User: The target is a bacterial Cro/Cl family transcriptional regulator: MKNKSDFKEFIGKHYGTQTRMAKELGITAATINGWIKRNPRGILKYAPEIVKDKNVTASQIVWEVMHHERYLQE

The starting nanobody, numbered sequentially along its chain, is: QVQLAETGGGLVQPGGARTLSCAASESISNFYVMGWYRQAPGKPRELVAEIFLNGFKEYGDSLKGRFTISRDNAANTVNLQMNNLAPEDTALYYCNALWVGRRDFGLYWGQGTQVTVSS

This is the structural model for those sequences.
């Protein structure tokens, strides 16, 4: 079974780039990089904006966070 | 085991109003998001409204501002106020809740409450 997280691909699918995501959410690209490298739960604070603007659900975002956390913990 | 119980359904006249309530078996503050969905016969289930723990609300596109979701911490319910009801609002209305834990998450559904808007 695949053990890699698709968290970066999720960001790419809905925003194109981390820089574009940062601009749309009103945060820095460094913040998003921190989610990818250390603390993916940080995205949950912004889930309301993401679900409002993109074709995703809150449960889909939570799924991506939980899988990425497992990847980071190995 | 989280239990969700919907109340407030029934028969209503066109133009009428109705409030649905969703009671949870544990504190509603334990859920990252709670919401309401509906399903009419022959149609897919669709989002009506949801409210996040931080208070942000999201509504389905087809509601024309007629519905309002709110959280009542004292009653431990999430409520859906429905105004100016029309026959197209006839559906089975479901409450749901998304719980987020340290290692997992859970999506829970109620049994549904029927709202029927008839002539």
């Amino acid at each position: 079974m695949k053990n890699k997280s698709d968290f970066k691909e999720f960001i790419g699918k809905h925003y194109g780039t981390q820089t574009r995501m940062a601009k749309e959410l009103g945060i820095t690209a460094a913040t998003i990089n921190g989610w990818i490298k250390r603390n993916p739960r940080g995205i949950l604070k912004y889930a309301p904006e993401i679900v409002k603007d993109k074709n995703v659900t809150a449960s889909q975002i939570v799924w991506e966070v939980m899988h990425h956390e497992r990847y980071l913990q190995e | 085991q989280v239990q969700l119980a919907e109340t407030g359904g029934g028969l209503v006249q066109p133009g009428g109003a109705r409030t649905l309530s969703c009671a949870a078996s544990e504190s509603i503050s334990n859920f990252y998001v709670m919401g309401w969905y509906r399903q009419a016969p022959g149609k897919p289930r669709e989002l009506v409204a949801e409210i996040f723990l931080n208070g942000f609300k999201e509504y389905g596109d087809s509601l024309k501002g007629r519905f309002t979701i709110s959280r009542d911490n004292a009653a431990n319910t999430v409520n859906l106020q429905m105004n100016n009801l029309a026959p197209e609002d006839t559906a089975l209305y479901y409450c749901n809740a998304l719980w987020v834990g340290r290692r997992d998450f859970g999506l829970y559904w109620g049994q549904g409450t029927q709202v029927t808007v008839s002539s």

Model: All structures and binding outcomes here are computed predictions, not measurements.

User: Might Y32I+R103W+D104L be expected to bind more poorly than the starting design?

Model: Yes, far poorer binding is expected. Originally, binder Y32 hydrogen-bonds to the backbone of target L44 and rests against L44, A47 and V62. Binder R103 makes a backbone hydrogen bond to target R70, while D104 only grazes target M66. The new design cannot be placed reliably, so the harmful replacement is unclear. The start remains the baseline.

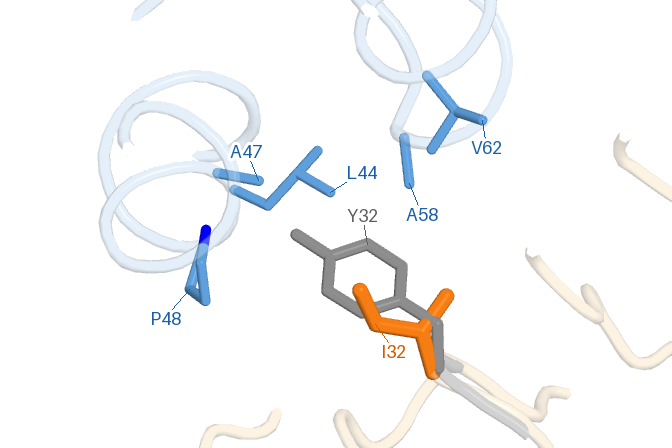
Y32I overlaid on the baseline pose, with the old side chain gray, the new one orange, and target L44, A47, P48, A58 and V62 blue. The close-ups each come from a single predicted structure, whose polar contacts are dashed; only those that persist from model to model count as bonds in the text.

User: Does Y32F+L98E+G101F bind less or more avidly than the baseline?

Model: Far less avidly, by prediction, with no dependable pose. Y32F removes a hydroxyl, and G101F adds bulk where the binder makes a backbone hydrogen bond to target R41. L98E puts a charge where leucine meets target A58, S59 and V62, which may be costly to bury.

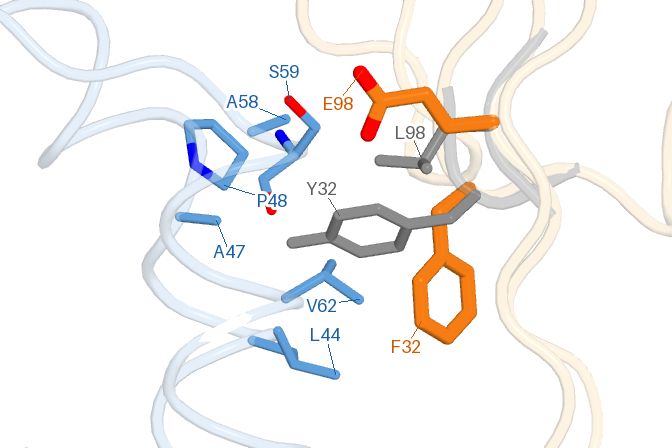
Y32F+L98E overlaid on the baseline pose near target L44, A47, A58, S59 and V62.

User: Is binding diminished in Y32R+V33Y+F105L?

Model: Yes, predicted binding is greatly diminished. The binder gives up aromatic rings at Y32 and at F105, which lies against target V62, W63 and M66, while V33Y adds bulk beside target A58. Any of these could spoil the fit, but no trustworthy pose emerges.

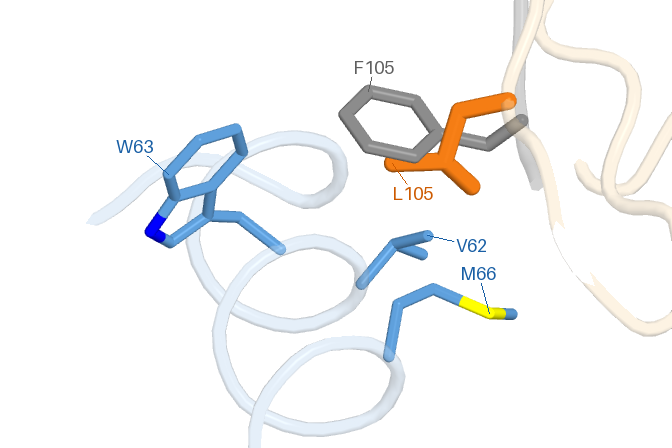
F105L overlaid on the baseline pose beside target V62, W63 and M66.

User: Might F56V+E58N+L98I+W99S bind more poorly?

Model: No; it is expected to bind better and becomes the baseline. Binder V56 keeps the contact with target P48, and position 58 moves from target K52 to V51. Binder I98 retains target S59 and V62, while position 99 has no steady contact before or after.

The pose shifts, bringing binder V33 onto target A58 and binder L47 onto target T57, and binder E50 hydrogen-bonds to the A58 backbone. These gains may outweigh contacts lost by binder Y32, V100 and R102, though no single replacement can take the credit.

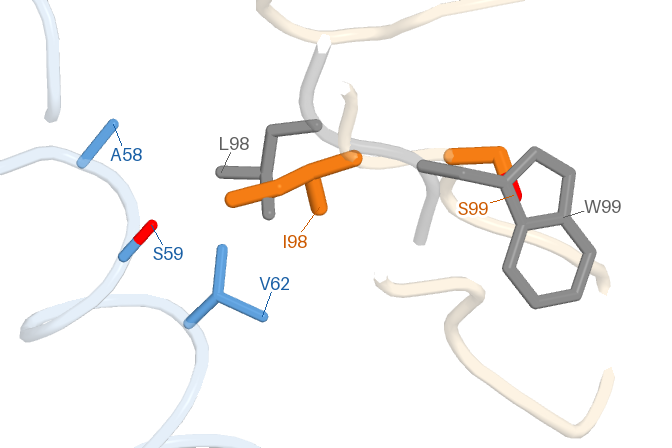
L98I+W99S with target A58, S59 and V62.

User: Does E50G+I98V+F105P bind less or more avidly?

Model: Much less avidly, the prediction says, and its placement is uncertain. Glycine removes the side chain that bonds to target A58, and valine shortens the one touching target S59 and V62. Proline constrains CDR3 and removes a ring that now spans target R41, L44, V62, V65 and M66.

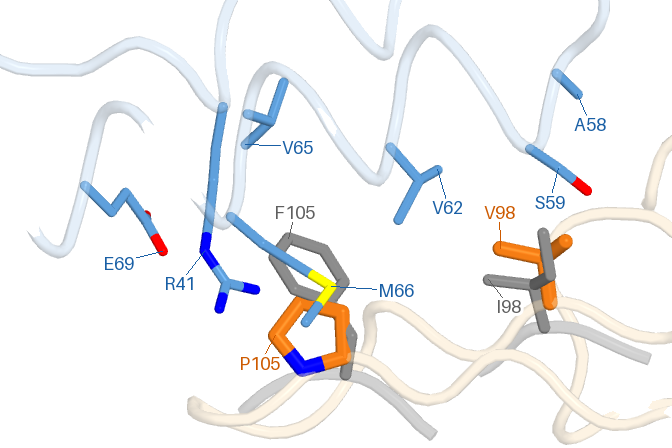
I98V+F105P with target R41, S59, V62, V65 and M66.

User: Is binding diminished in N30S+F31L+L107I?

Model: No; predicted binding is enhanced, and these replacements carry forward. Binder L107 touches target M66, whereas I107 sits against S59, V62 and W63. Binder N96 gains a hydrogen bond to target S59, and I98 reaches target A58, although Y32 and G101 each lose an interaction. The beta-branched isoleucine may suit this helix better, but binder positions 30 and 31, without steady contacts either way, could act indirectly.

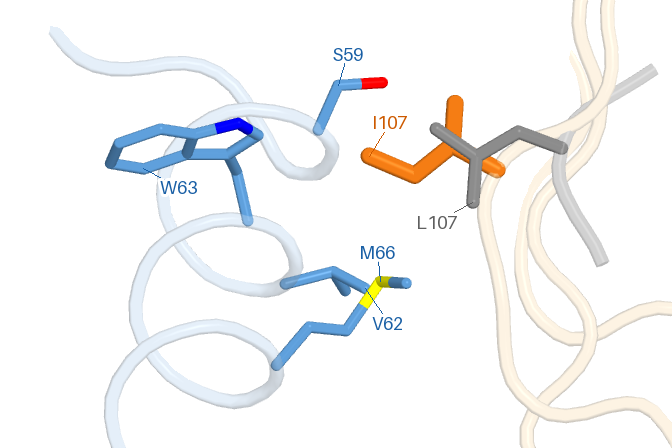
L107I with target S59, V62, W63 and M66.

User: Might V33A+G101R be expected to bind more poorly?

Model: No; it should bind better, by prediction, and becomes the baseline. Binder A33 only brushes target A58, where valine sits closer, and R101 lacks even glycine's faint contact with target R41. Binder Y32 settles back onto target L44, while I107 leaves target W63. These contacts do not readily explain the gain.

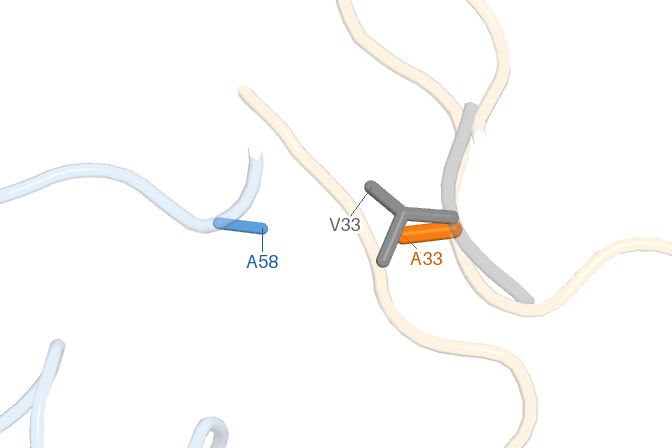
V33A beside target A58.

User: Does E50D+V56L+F105N bind less or more avidly?

Model: Far less avidly, as modelled. Aspartate seems too short to keep glutamate's hydrogen bond to the target A58 backbone. Binder L56 retains target P48 but loses K52, and the small, polar N105 keeps only target M66 from the ring's broad patch. Binder R102 also approaches target R41, where like charges may repel.

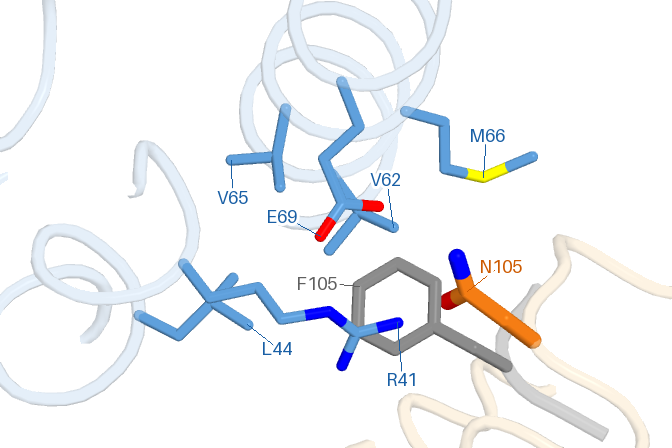
F105N with target R41, L44, V62, V65 and M66.

User: Is binding diminished in F52L+N54S+N96S?

Model: Yes, it is predicted to fall sharply. Binder L52 keeps target A47, P48 and A58 but loses V51, and the shorter S96 drops the hydrogen bond to target S59. Binder V56 also leaves target K52. Closer contact between binder position 54 and target P48 apparently cannot compensate.

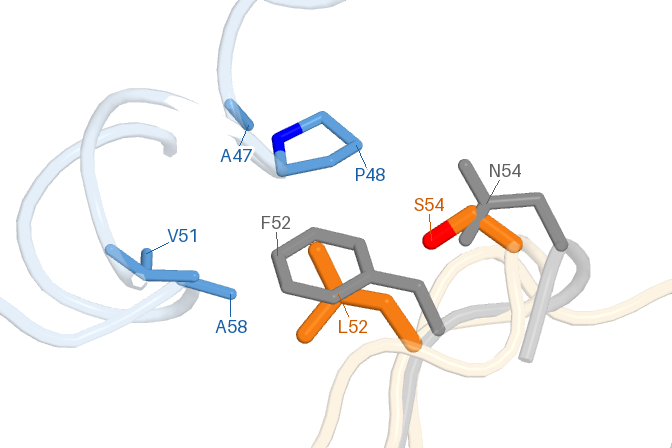
F52L+N54S with target A47, P48, V51 and A58.

User: Might Y32V+N54Y+V56M+I98Y bind more poorly?

Model: Yes, much poorer binding is expected, with no reliable pose. Valine cannot supply tyrosine's hydrogen bond to target L44. The other replacements add bulk near target P48 and K52 and against A58, S59 and V62, so crowding is also plausible.

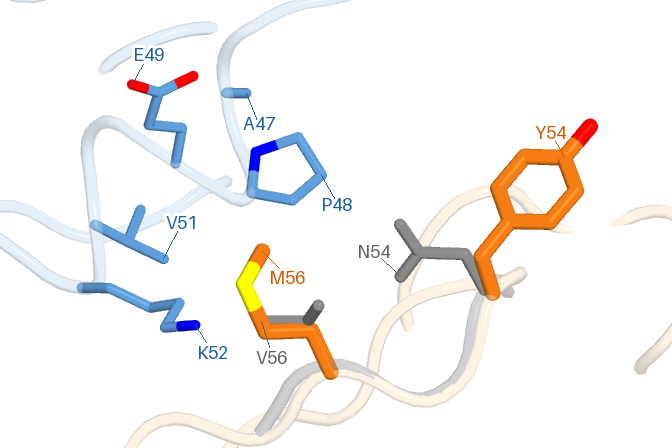
N54Y+V56M overlaid on the baseline pose near target A47, P48, V51 and K52.

User: Does E50L+F52L+I98G bind less or more avidly?

Model: Far less avidly in the prediction, which yields no convincing placement. All three original binder residues touch target A58. Removing a hydrogen-bonding carboxylate, a ring and a branched side chain together probably dismantles that cluster.

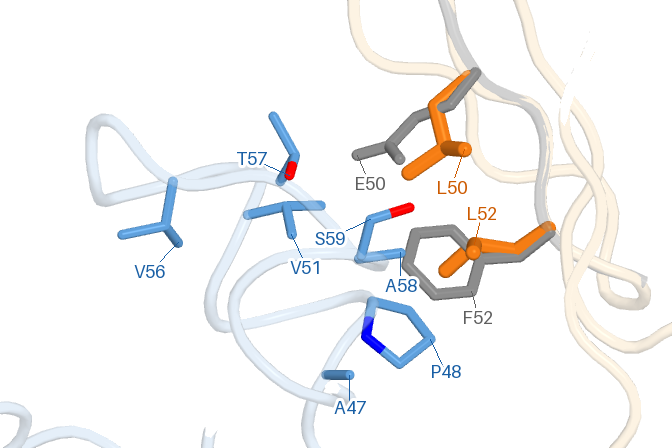
E50L+F52L overlaid on the baseline pose near target A47, P48, V51, T57 and A58.

User: Is binding diminished in Y32V+N54I+V56Y+I98W?

Model: Yes, computed binding is severely diminished, and the pose is too uncertain to read. The binder again loses the tyrosine that bonds to target L44 and changes two residues near target P48. Tryptophan may also be too large for isoleucine's place against target A58, S59 and V62.

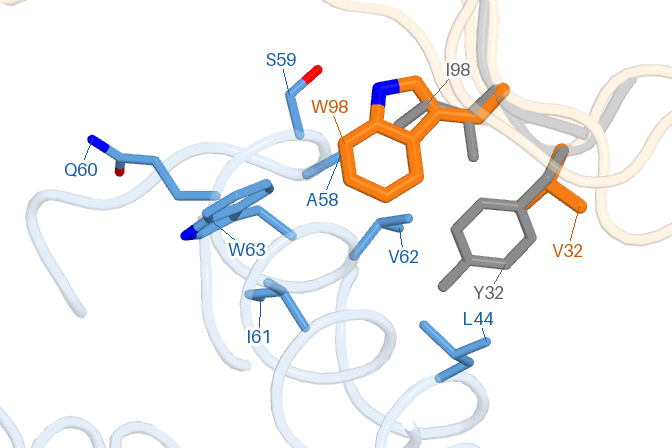
Y32V+I98W overlaid on the baseline pose near target L44, A58, S59 and V62.

User: Might Y32S+R102S+F105Y bind more poorly?

Model: Yes, far poorer binding is expected. Binder Y105 keeps most of phenylalanine's contacts and hydrogen-bonds to target E69, while S102 gains a backbone hydrogen bond to target R41. However, S32 has no steady contact, neither it nor Y105 holds target L44, and binder V56 leaves target K52. Those losses may outweigh the added bonds.

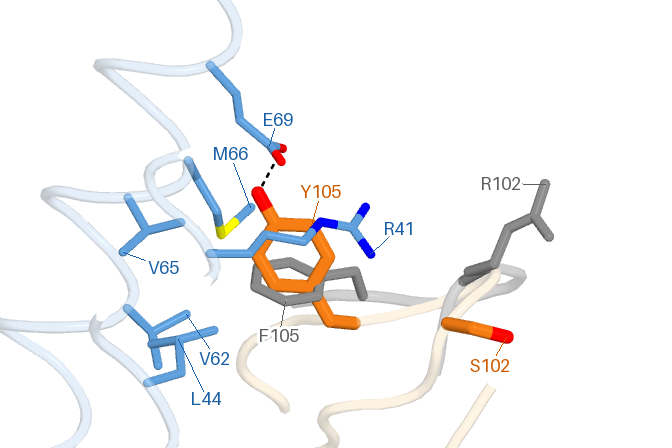
R102S+F105Y with target R41, L44, V62, M66 and E69.

User: Does F52L+N54Q+N58V+G106S bind less or more avidly?

Model: Much less avidly, by prediction. Binder V58 still touches target V51 but lacks asparagine's hydrogen bond to the backbone of target V56. Binder L52 keeps the ring's partners, Q54 meets target P48, and S106 loses only a glancing contact with target M66. The missing bond or leucine's smaller surface may matter, but the contacts hardly explain so large a drop.

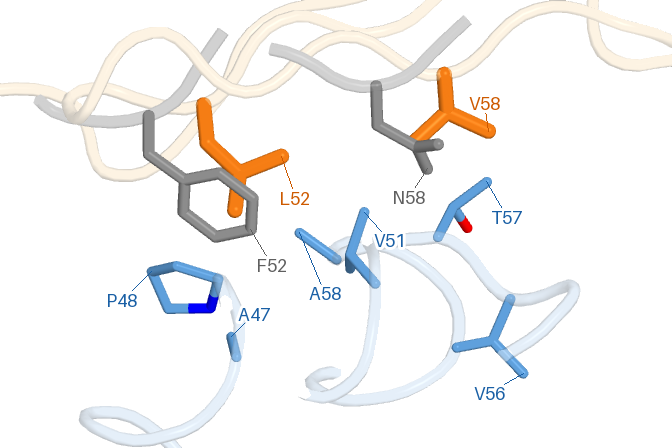
F52L+N58V with target A47, P48, V51, V56 and A58.

User: Is binding diminished in Y32N+F105E?

Model: Yes, modelled binding is greatly diminished. Binder N32 loses tyrosine's hold on target L44. Binder E105 forms a salt bridge with target R41, but gives up the hydrophobic patch and lies near the target's negatively charged E69. The ion pair seems a poor exchange.

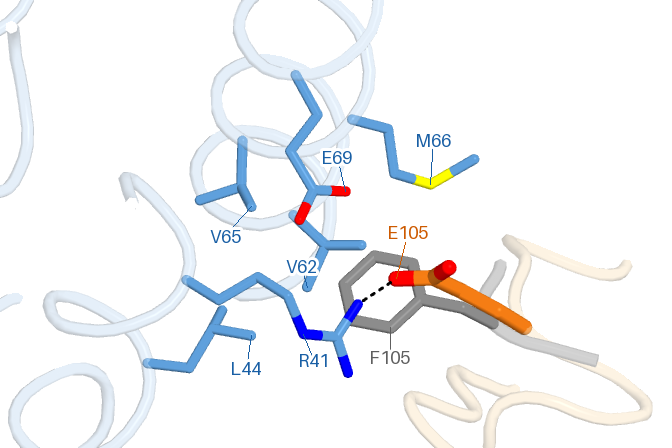
F105E with target R41, L44, V62, M66 and E69.

User: Might F52W+F105V+G106N bind more poorly?

Model: Yes, poorer binding is expected. Binder W52 keeps phenylalanine's partners, and position 106 still just skims target M66. The smaller V105 retains target R41 and M66 but loses L44, V62 and V65. This, with contacts lost by binder V56 and N58, may outweigh new backbone hydrogen bonds from binder R101 and R102 to target R41.

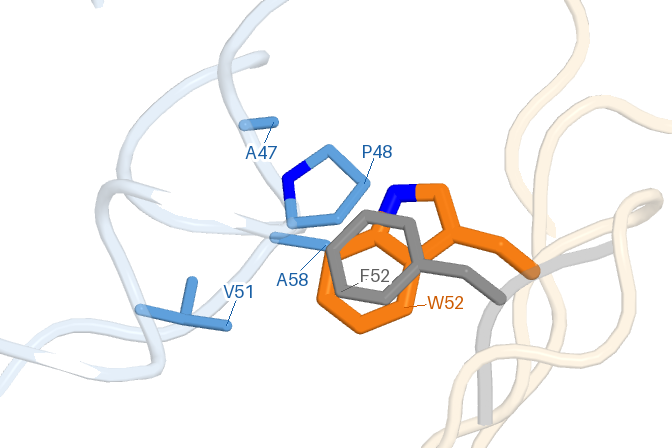
F52W with target A47, P48, V51 and A58.

User: Which design is best overall?

Model: The one carrying N30S+F31L+V33A+F56V+E58N+L98I+W99S+G101R+L107I. It is predicted to bind far better than the start, with a confidently modelled interface: QVQLAETGGGLVQPGGARTLSCAASESISSLYAMGWYRQAPGKPRELVAEIFLNGVKNYGDSLKGRFTISRDNAANTVNLQMNNLAPEDTALYYCNAISVRRRDFGIYWGQGTQVTVSS

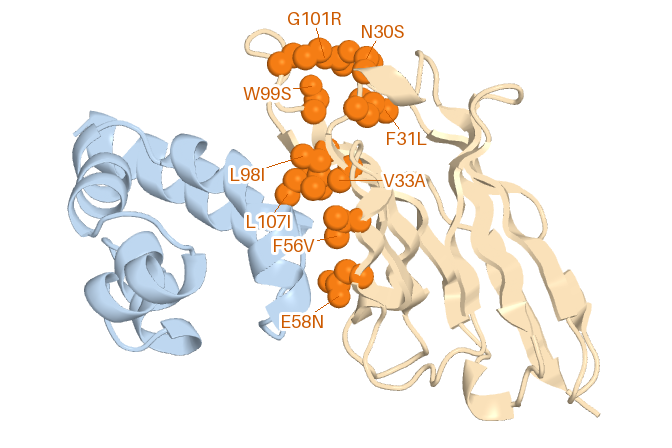
The final complex, with the target pale blue, the binder pale orange and side chains that differ from the start as orange spheres.

User: What does this target want from a binder?

Model: The predictions favor hydrophobic side chains covering its helices: binder F52 on target A47, P48, V51 and A58, and binder F105 across target R41, L44, V62, V65 and M66. Compact, branched residues complete the surface, with binder I98 and I107 on target S59 and V62, and binder V56 on target P48 and K52.

They also favor polar groups with the reach to form hydrogen bonds. Binder Y32, E50 and N58 meet the target backbone at L44, A58 and V56, respectively, while binder Y37 and N96 meet target T57 and S59.

No replacement appears alone, so individual preferences are inferences. Still, the predictions argue against replacing binder Y32 or F105, shrinking F52, removing the hydrogen bonds of E50, N58 or N96, or putting a charged, aromatic or smaller residue at position 98.